Interviewer: What is the target?

Designer: A prolyl-tRNA synthetase associated domain-containing protein from Lactobacillales, possibly just one domain of it. The site spans a strand, an acidic helix and neighbouring loops.

Interviewer: The binder is a nanobody, and both chains are numbered sequentially.

The target is MDTTEYELAQLNKELMDTIRLLRIPYKIVEHPPATTTEEADAFIDGHQGVRTKNLFLTNKRKSAFFLIVMDDKKRLDIHHFKNLIGSQSRIKLTSSETAIKKMKLPPGLISIFGLPYNADKDVQVFFDQEILEEEYLTFHPNINTQTIFLKKADTLELIKHYGYDIQVIAL

The starting nanobody is EVQLVESGGGLVQAGGSLRLFCAASGFTVSKSHMAWLRQAPGKRREWVALILKKGTTRYADSVKDRFTISRDNAKNTVSLQMNSLKPEDTAIYFCARIGVISGGLWGQGTQVTVSS

Modelled complex:
């Protein structure tokens, strides 16, 4: 087992321990890693829940960090987001190195589940209001061969348990 | 009750071919996304091939161009044609339905042993 694979298995275990400790109801389905939108849709076919994407952004100076949770099928307009938050600085996707340093998760697995590892507590969390119309949200639980289904309300409470406020925006 | 029964495994020399079969009951293969996995001794199970409801297929890099997944909707079966077999293909092979709740998703498996 290479080090990255071992590390992700540990992060998955820590997440699941937390979910069980908090008695959060969940459903997990198993699948191969998805390589297309068709596969991603197929792997959760027949289950209630919206696929989310979690975008990790920063400003040019790397003095502020933003985690945006939105529908996987939508495309983020970074200029629109910049204006919504009133930023004077350019906003860009965080590098792989910075994502791992800040959240312990590689870019393809970055999610709200990285928040407990953000020691600086400098990540601001945003939800697109559109995905909050769904009862269930889905994420990869720190591994890309599973999809976890959580109630929207429980997802928001988990983020608060991690110590973060949540901002709801119209993207 | 959903059941998946794998068959067709055996001992084969390197360079040889083998065809595995998966008989499904309790659900319709043509309305499902199906896969083959394998597990070598001391290793984790790995996905090797999938076929989506619409017929799209994908293969793990290690078996690409050597293995072919297919289904027979009339017989409600999935098969895996394995060509140019290598000793590293030695494993228990499992048929699975993709996207079902974890635990109990696959059959007992069928052993494939590739000798040098």
């Amino acid at each position: 087992m290479d080090t990255t694979e071992y590390e992700l298995a540990q992060l998955n275990k820590e997440l699941m321990d937390t979910i069980r400790l908090l008695r959060i109801p969940y459903k997990i389905v198993e699948h191969p890693p998805a390589t297309t939108t068709e596969e991603a849709d197929a792997f959760i076919d027949g289950h209630q829940g919206v696929r989310t994407k979690n975008l990790f952004l920063t400003n040019k100076r790397k003095s502020a960090f933003f985690l945006i949770v939105m529908d996987d099928k939508k495309r983020l307009d970074i200029h629109h987001f910049k204006n919504l938050i009133g930023s004077q600085s350019r906003i860009k996707l965080t590098s792989s190195e910075t994502a791992i340093k800040k959240m312990k998760l590689p870019p393809g697995l970055i999610s709200i589940f990285g928040l407990p590892y953000n020691a600086d507590k400098d990540v601001q969390v945003f939800f697109d209001q559109e995905i909050l119309e769904e009862e269930y949200l889905t994420f990869h639980p720190n591994i890309n061969t599973q999809t976890i289904f959580l109630k929207k309300a429980d997802t928001l409470e988990l983020i608060k348990h991690y110590g973060y406020d949540i901002q709801v925006i119209a993207l | 009750e959903v059941q998946l029964v794998e068959s067709g495994g055996g001992l084969v020399q390197a360079g040889g071919s083998l065809r595995l079969f998966c008989a499904a009951s309790g659900f319709t293969v043509s309305k499902s996304h199906m896969a083959w996995l394998r597990q070598a001794p001391g290793k984790r199970r790995e996905w090797v091939a999938l076929i989506l409801k619409k017929g799209t297929t994908r293969y793990a890099d290690s078996v690409k161009d050597r293995f072919t997944i297919s289904r027979d909707n009339a017989k409600n079966t999935v098969s895996l044609q394995m060509n140019s077999l290598k000793p590293e293909d030695t494993a228990i092979y499992f048929c699975a339905r993709i996207g079902v709740i974890s635990g109990g998703l696959w059959g007992q498996g069928t052993q494939v042993t590739v000798s040098s």

How far can we trust the results?

Designer: Every structure and binding effect here is computed, not measured, however believable it seems.

Interviewer: What does H33F/L105K do?

Designer: It ranks far worse than the start. The binder's His33, in CDR1, hydrogen-bonds to the target's Asp45 and Ala42 backbone, which phenylalanine cannot do. Leu105 has no steady contact. The mutant yields no reliable model, so the lost bonds are only a suspected cause.

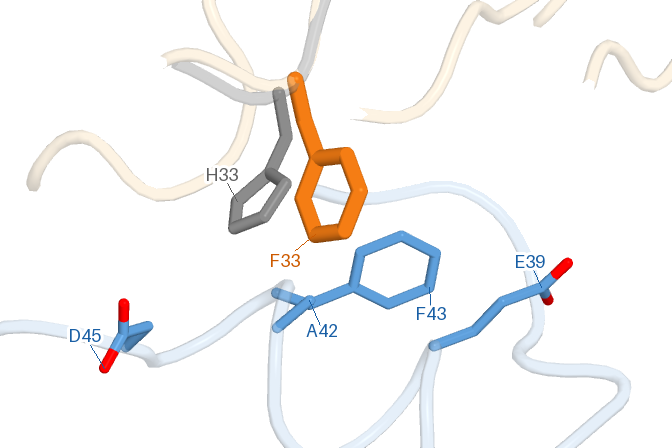
H33F near the target's Ala42, Phe43 and Asp45, with the old side chain gray, the new one orange and target residues blue. In every panel, a dashed line is a polar contact in that particular model; the text counts only contacts that most of the models share.

Interviewer: And I98L/I101P, in CDR3?

Designer: That ranks better and becomes the current lead. Leu98 keeps the target's Phe43 but lets go of His31 and Pro32, while Pro101 touches His47 as well as Lys27. The binder's Gly99 loses a backbone bond to Glu30. Proline may steady the loop, though either swap could explain the gain.

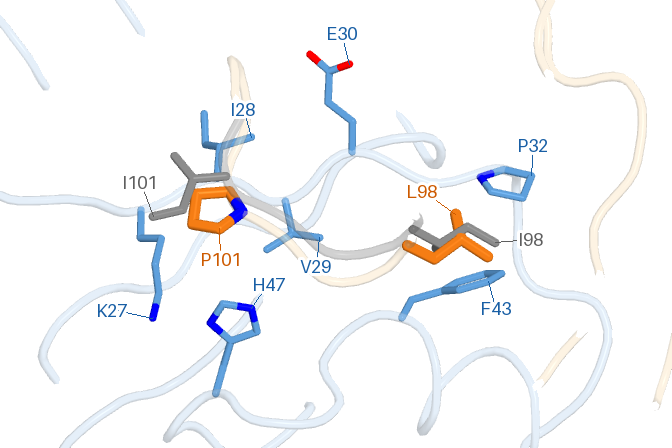
I98L and I101P with the target's Lys27, Pro32, Phe43 and His47.

Interviewer: What about T56D/S102R?

Designer: The mutant ranks far worse than the current lead. Arg102 forms a salt bridge with the target's Glu30, but Asp56, in CDR2, loses threonine's hydrogen bond to the target's Glu38. Repulsion between the two acids may outweigh the new bridge.

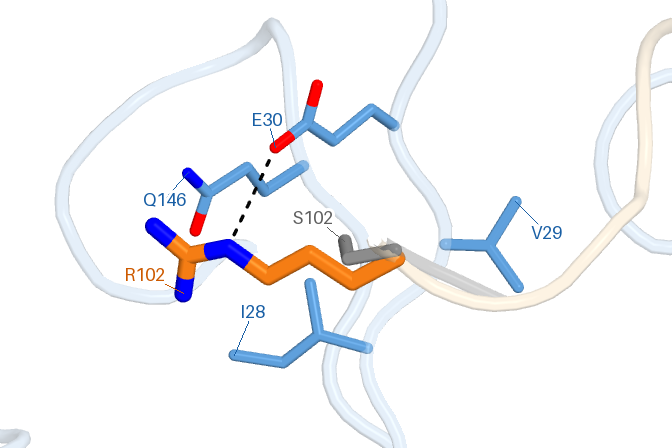
S102R beside the target's Ile28, Val29 and Glu30.

Interviewer: K54F/R58Y, in CDR2?

Designer: It ranks far worse, with no dependable placement. The binder's Lys54 only grazes the target's Glu38, but Arg58 hydrogen-bonds to Thr35 and the Pro33 backbone and pairs with Glu39. Aromatic rings may suit this polar patch poorly.

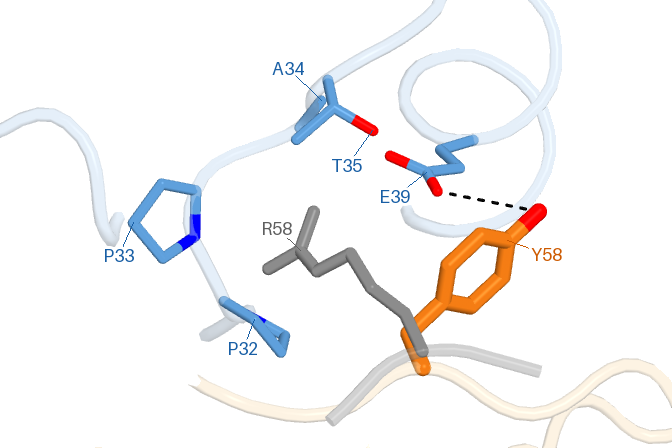
R58Y near the target's Pro33, Thr35 and Glu39.

Interviewer: How does G99V/S102I fare?

Designer: Far worse in the ranking. Val99 reaches the target's Phe43 but loses glycine's backbone bond to His47. Ile102 keeps a backbone pairing with the target's Ile28 yet drops serine's bond to Glu30. Trading hydrogen bonds for hydrophobic contact seems unfavorable here.

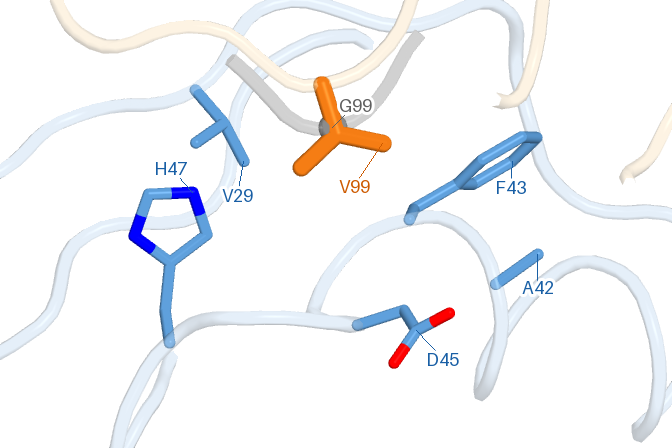
G99V among the target's Val29, Phe43 and His47.

Interviewer: And R58K/G99E?

Designer: This one ranks worse. Lys58 keeps the target's Thr35 and Glu39 but loses Pro33. Glu99 retains the His47 bond while lying against the target's Asp45, a likely charge conflict. The binder's Ser102 also loses its backbone pairing with Ile28.

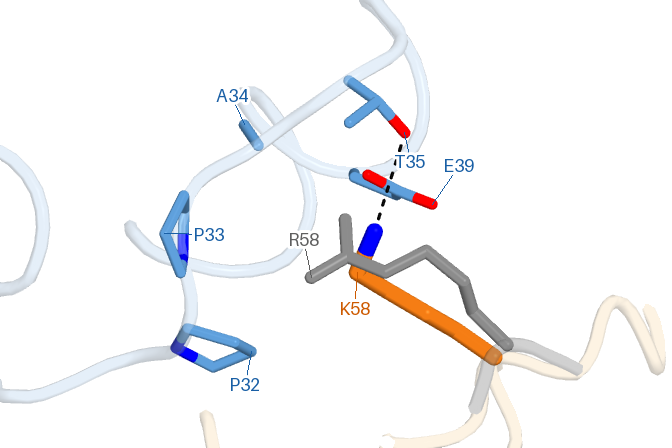
R58K with the target's Pro33, Thr35 and Glu39.

Interviewer: What happens with L50Y/G99L?

Designer: The pair ranks far worse, and its position on the target is uncertain. The binder's Leu50, in CDR2, rests against the target's Phe43, and Gly99 bonds to nearby His47. Enlarging both may crowd that region.

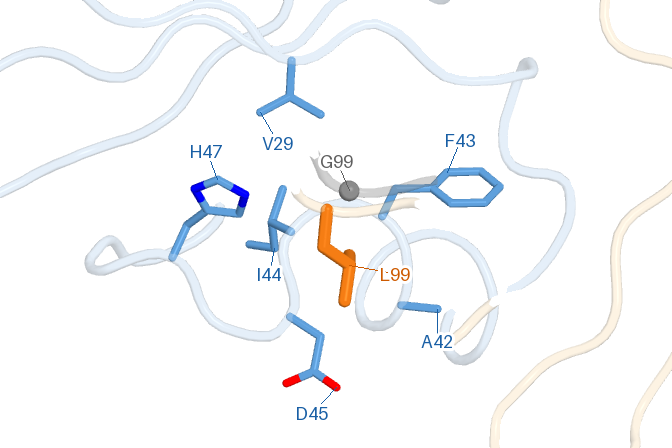
G99L near the target's Phe43, Asp45 and His47.

Interviewer: L50D/L98W?

Designer: That also ranks far worse, without a trustworthy model. Both binder leucines lie against the target's Phe43. Aspartate would put a charge beside that ring and tryptophan adds considerable bulk, so either could spoil the fit.

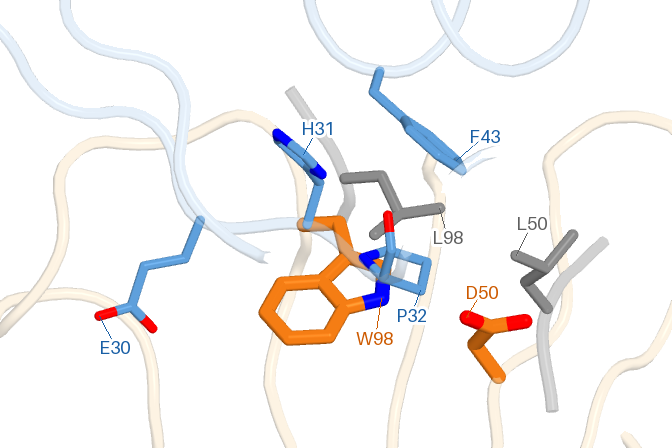
L50D and L98W around the target's His31, Pro32 and Phe43.

Interviewer: What does T56S/G99A do?

Designer: It ranks better and takes over as the current lead. Ser56 preserves the hydrogen bond to the target's Glu38. Ala99 keeps the backbone bond to His47 and adds contact with Phe43. A methyl group may fill a small gap without displacing the loop, though neither swap appears alone.

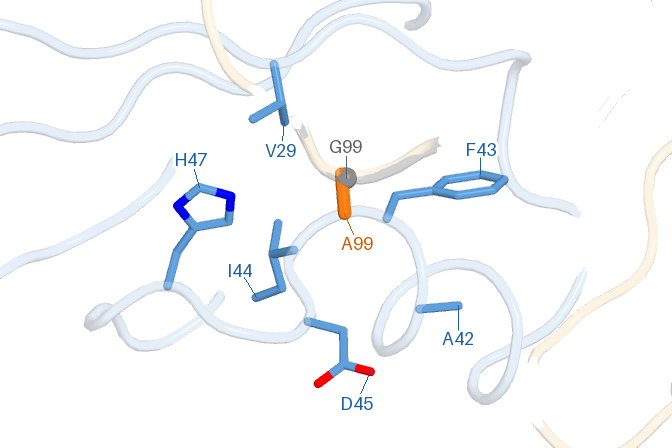
G99A beside the target's Phe43 and His47.

Interviewer: And R58N/P101F/G103A?

Designer: This mutant ranks better, so all three swaps carry forward. Phe101 keeps the target's Lys27 and His47 and extends to Ile28, Val29 and Phe149, a largely hydrophobic surface suited to a ring. Asn58 gives up the salt bridge and the Pro33 bond but hydrogen-bonds to Thr35 and Glu39. Ala103 has no steady contact, where glycine brushed Glu30. The binder's Trp47 also gains a bond to the His31 backbone. Phe101 is a plausible contributor, but the credit cannot be divided.

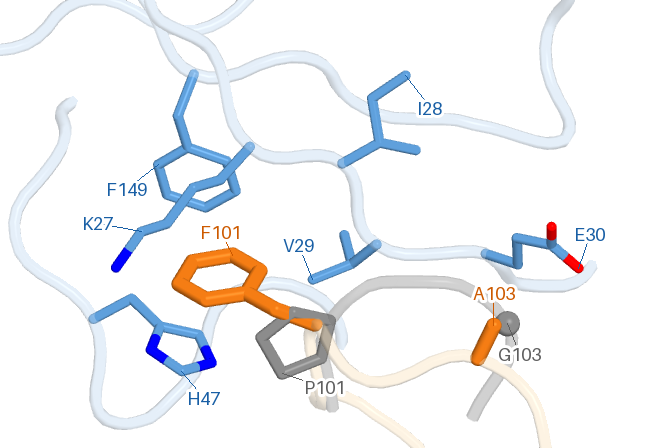
P101F and G103A with the target's Lys27, Val29, Glu30, His47 and Phe149.

Interviewer: How about L52M/L98N?

Designer: Against the new lead it ranks far worse, with no settled arrangement. The binder's Leu52 lies along the target's Glu38, Glu39 and Ala42, and Leu98 now touches His31 and Phe43. Methionine is more flexible and asparagine polar, so both patches may fit less snugly.

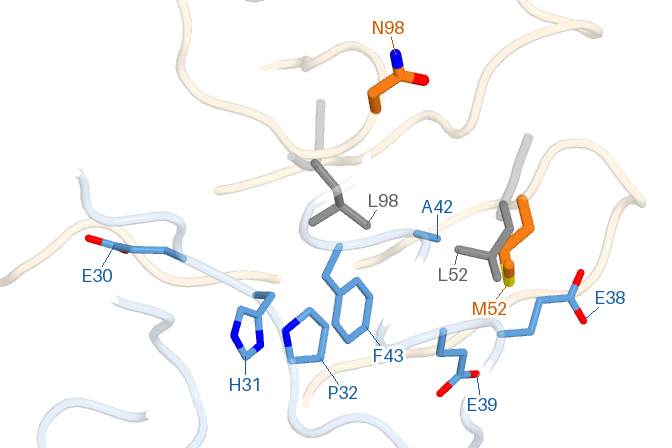
L52M and L98N near the target's His31, Glu38, Ala42 and Phe43.

Interviewer: A99V/F101T?

Designer: It ranks far worse and cannot be placed reliably. Valine adds branching where the binder's Ala99 meets the target's Phe43 and His47, and threonine is probably too small to cover the surface under Phe101.

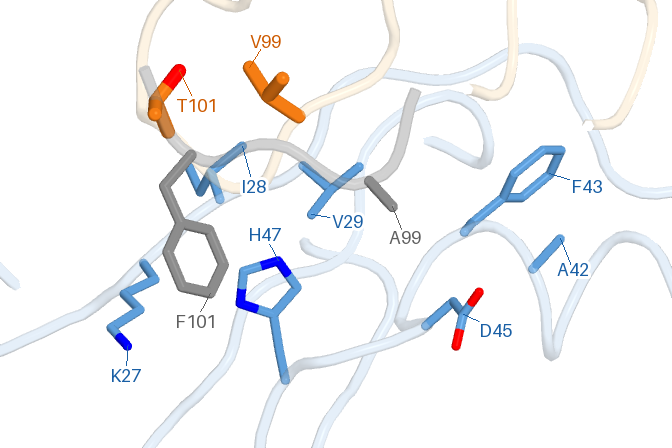
A99V and F101T near the target's Lys27, Val29, Phe43 and His47.

Interviewer: And L98I/A99V/F101T?

Designer: Again the ranking is far worse than the current lead's, though this mutant does give a model. Ile98 touches the target's His31, Pro32 and Phe43. Val99 loses Phe43 and His47, only skimming the strand, and Thr101 replaces the ring's broad contact with a backbone bond to Ile28. Isoleucine does not rescue the other swaps.

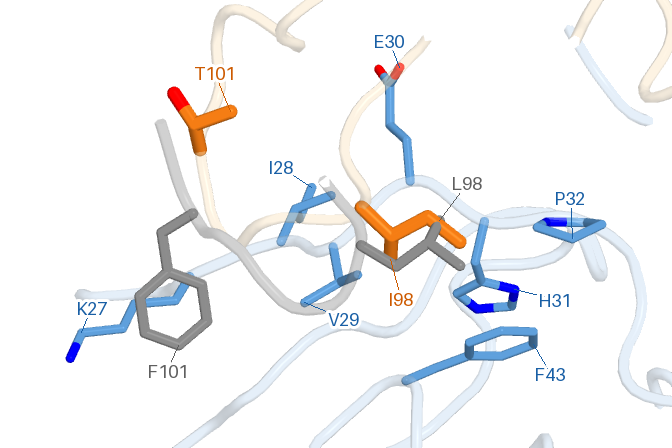
L98I and F101T with the target's Ile28, His31, Pro32 and Phe43.

Interviewer: What about L50K/S56D?

Designer: They rank far worse, leaving the binding arrangement unclear. Lys50 would bring a charge to the target's Phe43, and Asp56 would face acidic Glu38 in place of serine's hydroxyl. Both look like chemical mismatches.

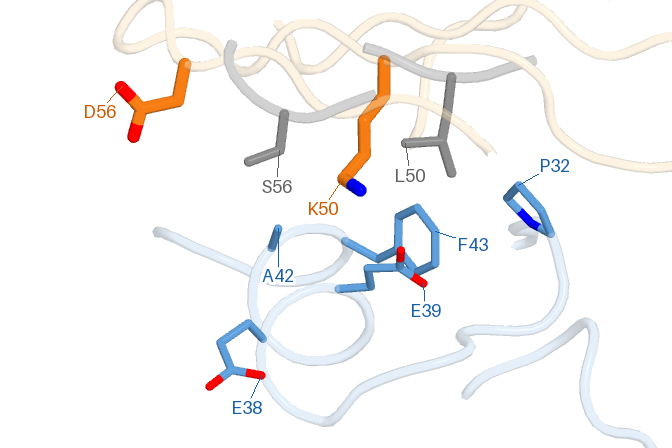
L50K and S56D near the target's Glu38 and Phe43.

Interviewer: L52F/F101Y?

Designer: This ranks far worse. Phe52 gains the target's Phe43 but leaves Glu38, and the binder's Ser56 loses its Glu38 bond too. Tyr101 adds a hydrogen bond to His47 and loses Ile28. Letting go of Glu38 may matter, but the contacts don't clearly explain so large a drop.

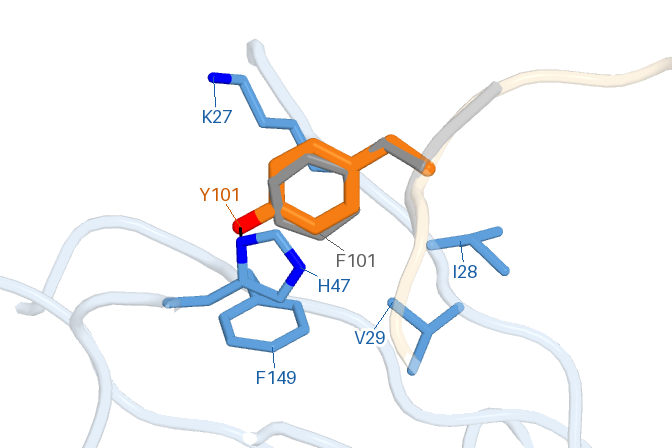
F101Y with the target's Lys27, Val29, His47 and Phe149.

Interviewer: And L50K/A99P/F101Y?

Designer: Far worse is how it ranks, with no credible model. Lys50 again brings charge toward the target's Phe43. Pro99 lacks the backbone NH that may supply the bond to His47, and Tyr101 adds a hydroxyl to a mostly hydrophobic contact. The effects cannot be separated.

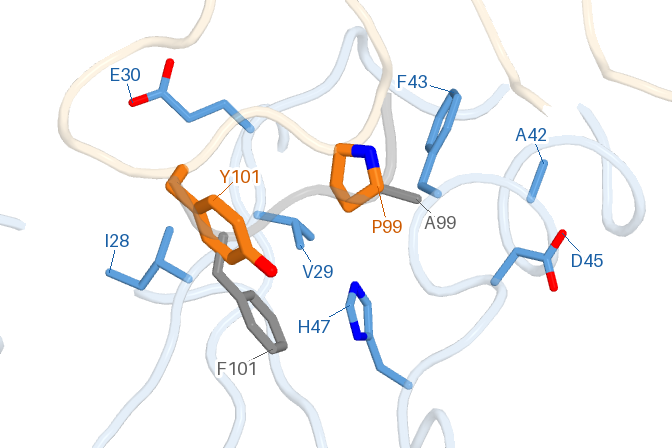
A99P and F101Y, laid onto the earlier design's pose, near the target's Val29, Phe43 and His47.

Interviewer: What does S56N/A99M do?

Designer: It ranks far worse, and no convincing complex emerges. Asparagine could in principle still bond to the target's Glu38, but with different geometry. Methionine may be too long for alanine's spot by Phe43 and His47.

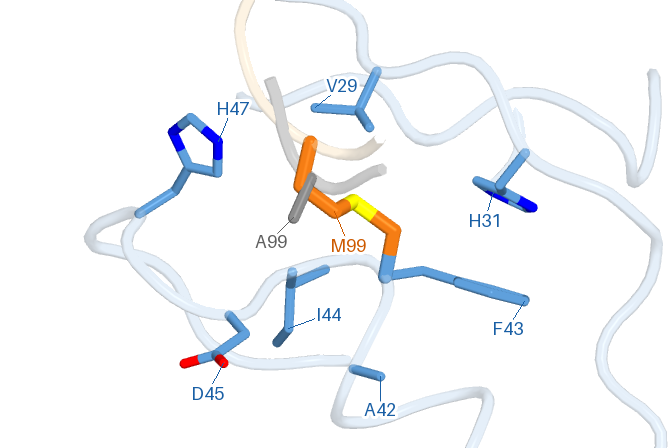
A99M among the target's Val29, Phe43 and His47.

Interviewer: Which design is best overall?

Designer: The one carrying T56S/R58N/I98L/G99A/I101F/G103A. It ranks far better than the start, and its interface is predicted with confidence.

Its sequence is EVQLVESGGGLVQAGGSLRLFCAASGFTVSKSHMAWLRQAPGKRREWVALILKKGSTNYADSVKDRFTISRDNAKNTVSLQMNSLKPEDTAIYFCARLAVFSAGLWGQGTQVTVSS

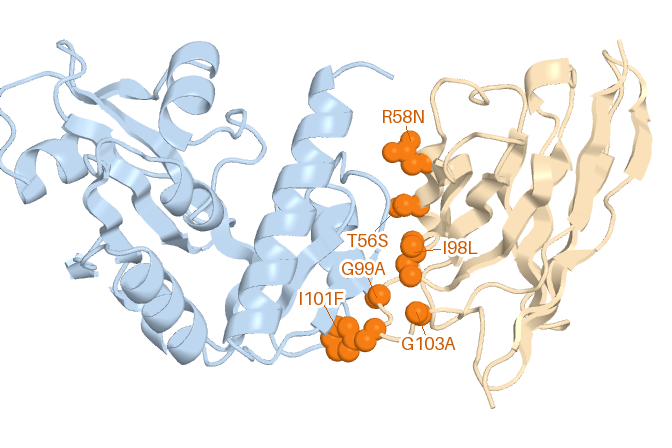
The final complex, target pale blue and binder pale orange, with side chains that differ from the start as orange spheres.

Interviewer: So what does this target want from a binder?

Designer: The predictions favor moderate hydrophobic side chains around the target's Phe43: leucines at binder positions 50 and 98, and alanine at 99, whose backbone bonds to His47. They favor Phe101 across the strand and Phe149, and Leu52 along the helix.

Polar partners serve the target's acids: Ser56 for Glu38, Asn58 for Glu39 and Thr35, and His33 and Lys53 for Asp45. In the binder's framework, Arg44 pairs with the target's Glu5 and Trp47 covers Glu30 through Pro32, though neither they nor Lys53 are varied.

The predictions disfavor charge or large rings at 50 and 98, aspartate at 56, and anything bigger than alanine at 99. Since every mutant combines swaps, these preferences are inferences.